# Designing a minibinder for a Helicobacter ankyrin repeat protein

The target is an ankyrin repeat domain-containing protein from Helicobacter.

Target sequence: MKHTIFFLVFLLFGYARADSIDTPTQQTHKIQSSLYKKWEKQWGNYQWNNNAIGNKSYAFETAYIIIEMIDKSDIDGLSYLYQALQKDKEHNMAFLNGIIGEPTFEKKAIDKANFEALEFLLKNDVIDINATISDDALQEYSLPTYATQKLQEAKAKGDSKAIQNYEKIIKFLQEYETK

Starting binder: MSKYTQYSDEDVEKMTAAEAIQVMLDIFEDFPELAEKHPAIADYLRDLKGSKGSPKTEAFLKELAIDLIERLKKHLQ

All structures and binding outcomes here are computed predictions, and none comes from an experiment.

## Mutant 1

Do the binder mutations A to E at position 59 and L to V at position 64 leave binding increased, decreased or unchanged?

Predicted binding is greatly decreased, so the starting design remains the incumbent, the best so far. In helix 5, A59 has no lasting contact, while L64 rests against target K56. The mutant cannot be placed reliably on the target, and neither mutation can be blamed alone.

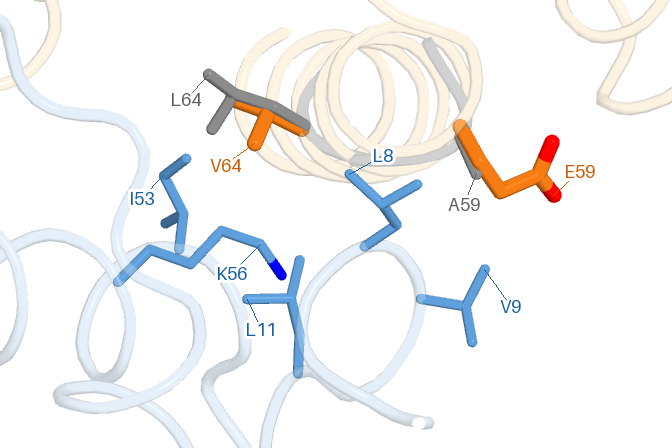
Positions 59 (A to E) and 64 (L to V) on the earlier pose, with old side chains gray, new ones orange and target residues, including I53 and K56, blue. These views use one predicted model apiece and draw its polar contacts as dashes; the discussion ignores those that don't recur across predictions.

## Mutant 2

True or false: I to T at position 41 with F to L at position 60 would outperform the incumbent?

False, it is predicted to underperform badly. Binder I41, in helix 4, lies against target I53, K56, S57 and F60, and binder F60, in helix 5, meets target K56 and F60. No dependable complex emerges, perhaps because both mutations remove hydrophobic surface.

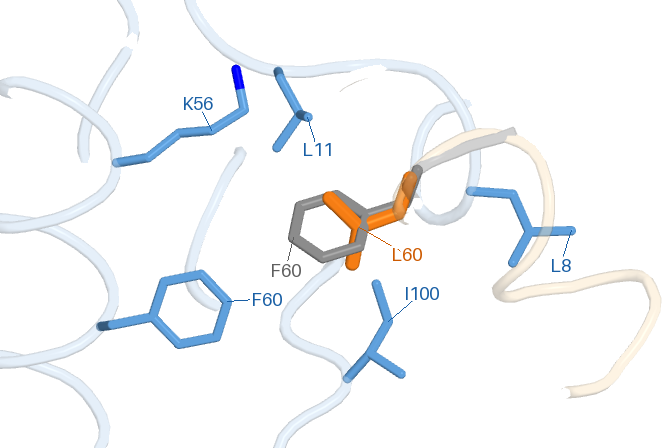
F to L at position 60, overlaid on the earlier pose with target K56, F60 and I100.

## Mutant 3

Is P to Y at position 39 with Y to F at position 44 better, worse or the same for binding?

Far worse, by prediction. In helix 4, P39 grazes target E61, and Y44 sits against target F60 and I100. The mutant's placement is uncertain, and either the added bulk or the lost hydroxyl could be responsible.

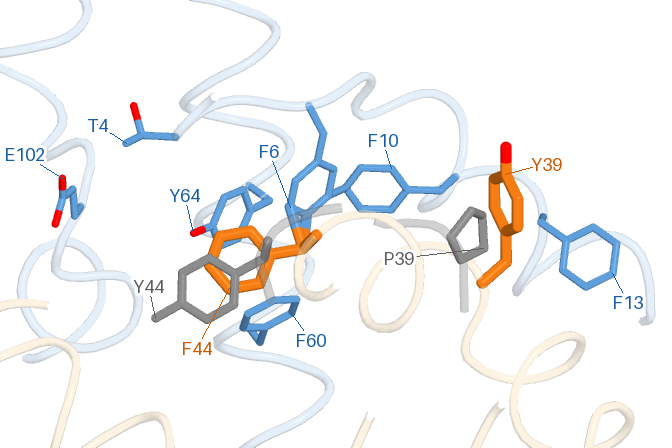
P to Y at position 39 and Y to F at position 44, with target F60, Y64 and E102.

## Mutant 4

How would P to Y at position 55 and F to I at position 60 affect complex formation?

It is predicted to be strongly disfavoured, with no trustworthy binding arrangement. Both sit in helix 5, where P55 has no regular partner and F60 touches target K56 and F60. The two effects cannot be separated.

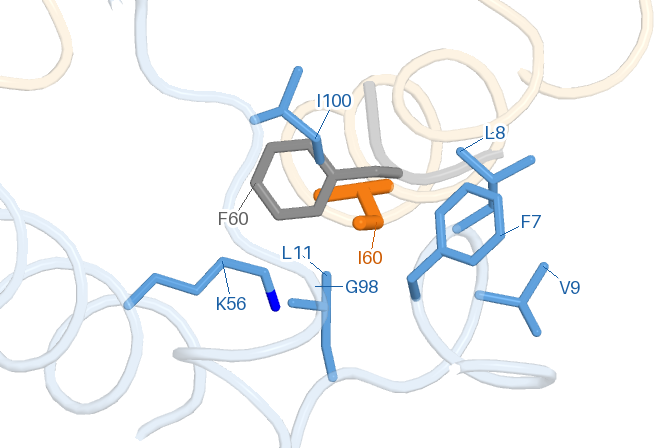
F to I at position 60, overlaid on the earlier pose with target K56, G98 and I100.

## Mutant 5

Does T to N at position 57 increase binding, decrease it or leave it unchanged?

It sharply decreases predicted binding. T57, in helix 5, only brushes target I100, yet the mutant has no convincing fit. So light a contact does not explain the loss.

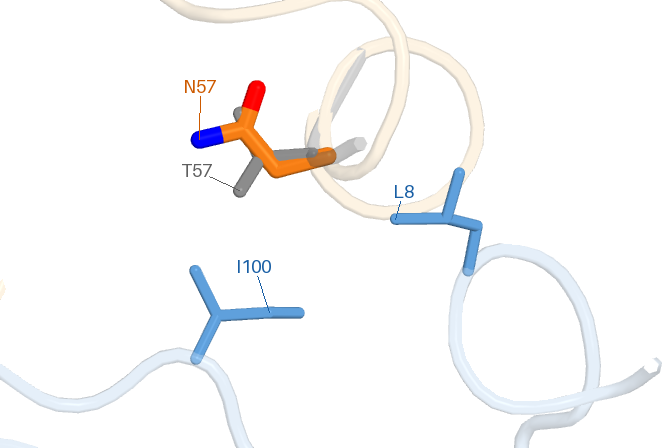
T to N at position 57, overlaid on the earlier pose with target L8 and I100.

## Mutant 6

True or false: F to Y at position 60 would beat the incumbent?

False, it is expected to fall far behind. Adding just a hydroxyl to the ring that meets target K56 and F60 leaves the complex poorly defined. A polar group may be costly to bury there.

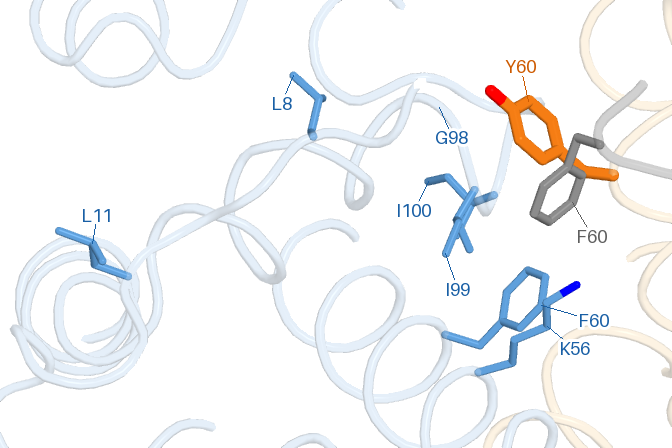
F to Y at position 60, with target K56, F60 and I100.

## Mutant 7

Is D to R at position 43 better, worse or the same as the incumbent?

Far better in predicted binding, and it becomes the incumbent. D43, in helix 4, has no stable contact, whereas R43 reaches target Y64. The binder shifts, bringing its Y44 against Y64 too. Arginine's long chain and flat charged tip plausibly suit the aromatic ring.

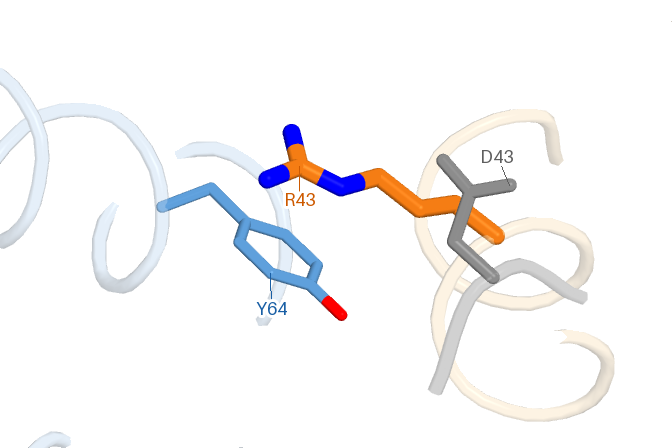
D to R at position 43, with target Y64.

## Mutant 8

What would R to W at position 43 and D to L at position 67 do to complex formation?

It is predicted to be heavily disfavoured, and no reliable placement is found. Binder R43 leans on target Y64, while D67, in helix 5, touches target A52 and forms a salt bridge with target K56. Leucine cannot keep that bridge, though the bulky tryptophan may also hurt.

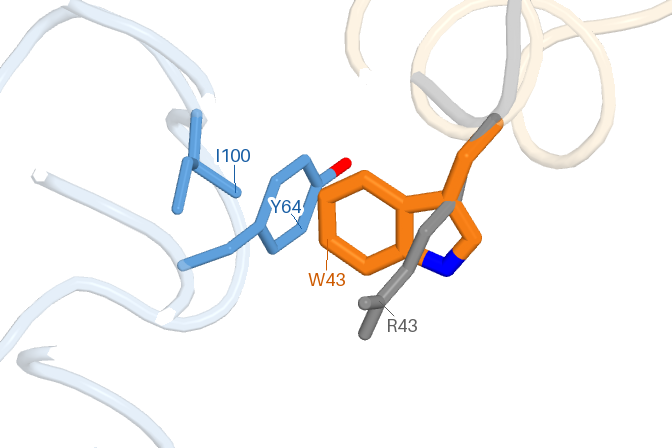
R to W at position 43, overlaid on the earlier pose with target Y64 and I100.

## Mutant 9

Is binding increased, decreased or unchanged by K to Q at position 56?

Greatly decreased, in the prediction. Binder K56, in helix 5, pairs with target E140 in the starting design but has no persistent contact in the incumbent. Glutamine has none either, so the contacts leave this unexplained.

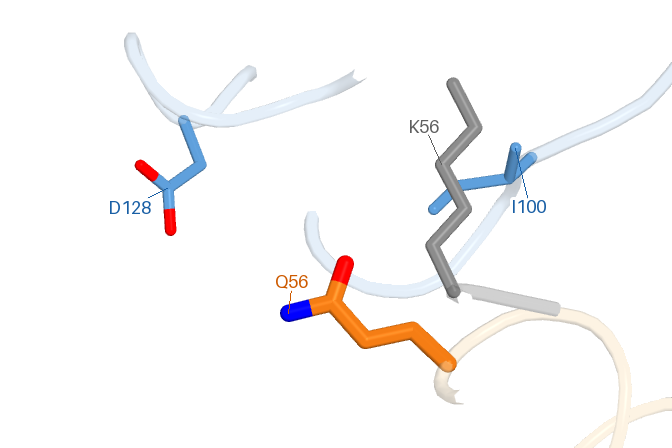
K to Q at position 56, with the old binder overlaid on the new pose and target I100 and D128 drawn.

## Mutant 10

True or false: A to I at position 40 with R to V at position 71 would outperform the incumbent?

False, its modelled binding is much poorer. In helix 4, A40 fits against target F60, E61 and Y64, but I40 loses Y64. Position 71, in helix 5, still meets target I53. The binder moves, gaining contacts with target E102 and E106 but losing others, including the hydrogen bond from its H38 to target S57. Crowding at position 40 is one possible cause.

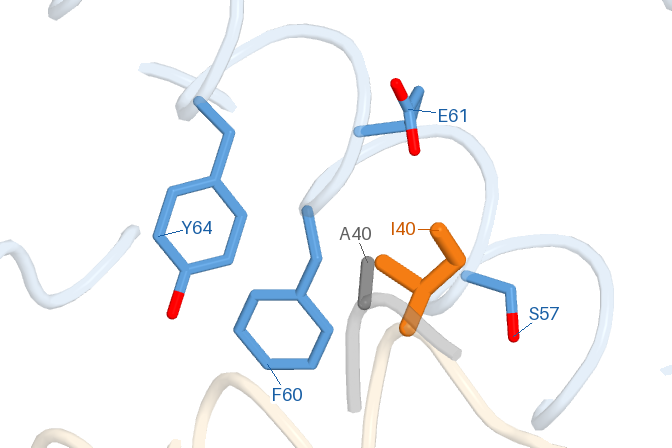
A to I at position 40, with target S57, F60, E61 and Y64.

## Mutant 11

Does P to Q at position 39 make binding better, worse or the same?

Worse, as computed. The faint contact with target E61 disappears and the binder shifts. Proline's rigid ring may help position the start of helix 4.

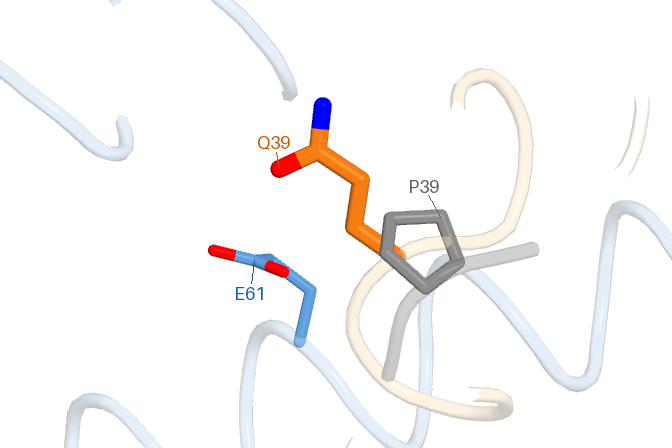
P to Q at position 39, with target E61.

## Mutant 12

How does complex formation respond to A to S at position 18 and Y to K at position 44?

It is predicted to be strongly disfavoured. Position 18, in helix 2, has no lasting contact either way. Binder Y44 spans target F60, Y64, I99 and I100. Lysine keeps F60 and Y64, with a backbone hydrogen bond to Y64, but loses both isoleucines. That loss may matter, though the mutation is not tested alone.

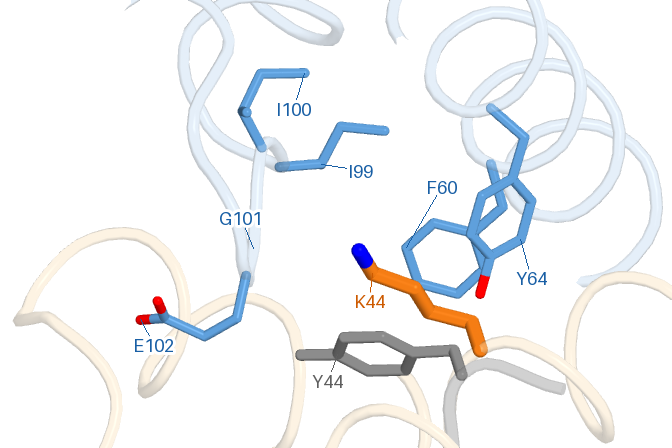
Y to K at position 44, with target F60, Y64, I99 and I100.

## Mutant 13

True or false: A to G at position 40 with F to V at position 60 would beat the incumbent?

False, the prediction is roughly a tie, and the incumbent stays. G40 only skims alanine's partners, target F60, E61 and Y64. V60 trades packing against target K56, F60 and I99 for glancing contact with F60 and G98. Gains elsewhere may compensate: binder P39 settles against target E61, and binder Y44 hydrogen bonds to the backbone of target I100.

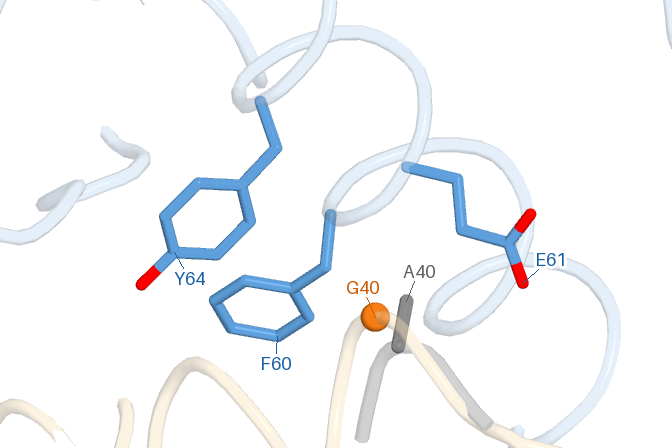
A to G at position 40, with target F60, E61 and Y64.

## Mutant 14

Does G to I at position 53 leave binding increased, decreased or unchanged?

Predicted binding is increased, and this mutant takes over as incumbent. The loop glycine has no regular partner, while isoleucine grazes target L138. Binder K52 now meets target A137 and L138, and binder H38 rests against target S57, although binder L64 loses target F60. Replacing a flexible glycine may steady the loop.

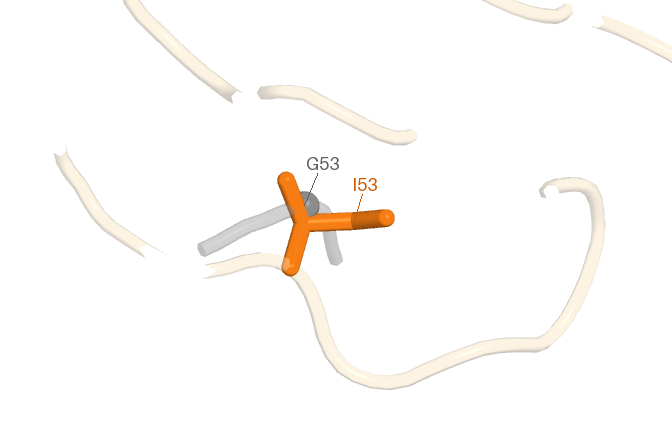
G to I at position 53, with no target residue near enough to draw.

## Mutant 15

Is I to R at position 53 better, worse or the same as the incumbent?

It is predicted to be worse. Arginine also brushes target L138, but binder K52 loses target A137. A branched hydrophobic side chain may hold this loop more suitably than a flexible charged one.

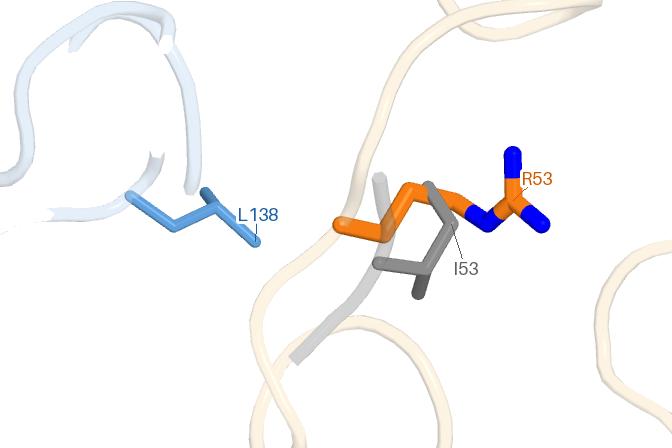
I to R at position 53, with target L138.

## Mutant 16

What do S to K at position 51 and R to D at position 71 do to complex formation?

It is predicted to be favoured, and both mutations join the incumbent. Loop position 51 has no stable contact before or after. D71 touches target I53 as arginine does, and binder D67 now joins it there. Extra negative charge on helix 5 might suit target K56, but neither mutation earns the credit alone.

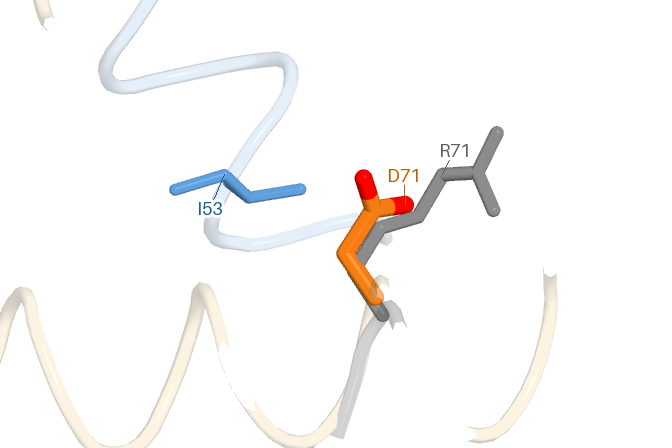
R to D at position 71, with target I53.

## Mutant 17

Is binding increased, decreased or unchanged by Y to M at position 44?

Decreased, by prediction, so tyrosine stays. Methionine keeps target F60 and Y64, including the backbone hydrogen bond to Y64, but loses both the packing and the hydrogen bond at target I100. Binder L48 also loses target E102. Tyrosine's ring and hydroxyl seem to link the target's helix and loop.

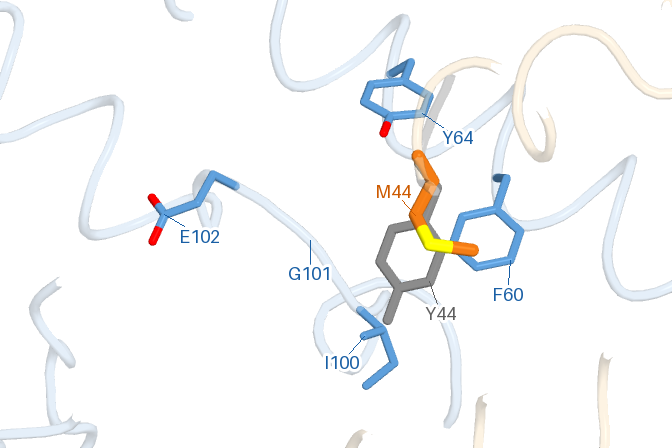
Y to M at position 44, with target F60, Y64, I100 and E102.

## Which design ranks highest?

Mutant 16 does, with far better predicted binding than the start. It carries D to R at position 43, S to K at position 51, G to I at position 53 and R to D at position 71.

Final binder: MSKYTQYSDEDVEKMTAAEAIQVMLDIFEDFPELAEKHPAIARYLRDLKGKKISPKTEAFLKELAIDLIEDLKKHLQ

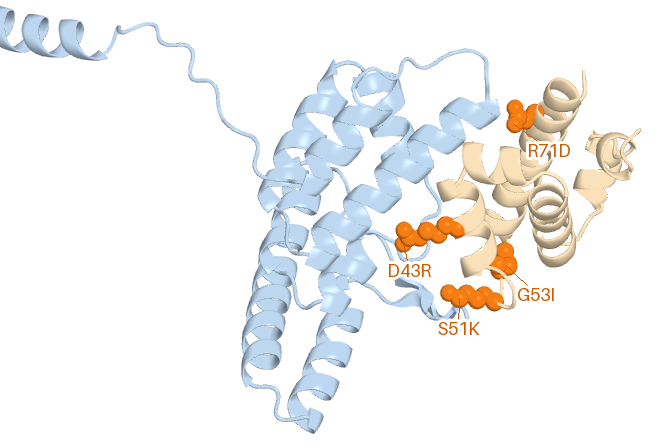
The final complex, with the target pale blue, the binder pale orange and side chains that differ from the start as orange spheres.

## What does this target want from a binder?

The predictions favor a helix 4 that covers target F60 and Y64, with a small residue at position 40, hydrophobic I41, arginine at 43 and tyrosine at 44, which also reaches target I100. Just before it, binder H38 hydrogen bonds to target S57.

On helix 5, acidic E63 and D67 form salt bridges with target K56, while binder F60 lies against target K56, F60 and I100. In the preceding loop, isoleucine at position 53 is preferred to glycine or arginine.

The predictions argue against tyrosine at binder position 60, methionine at 44, glutamine at 39 or 56, and asparagine at 57. Bulk at 40 and loss of the acid at 67 are suspect, though tested only in pairs. The ring at 60 is not indispensable, since valine there roughly ties when paired with glycine at 40.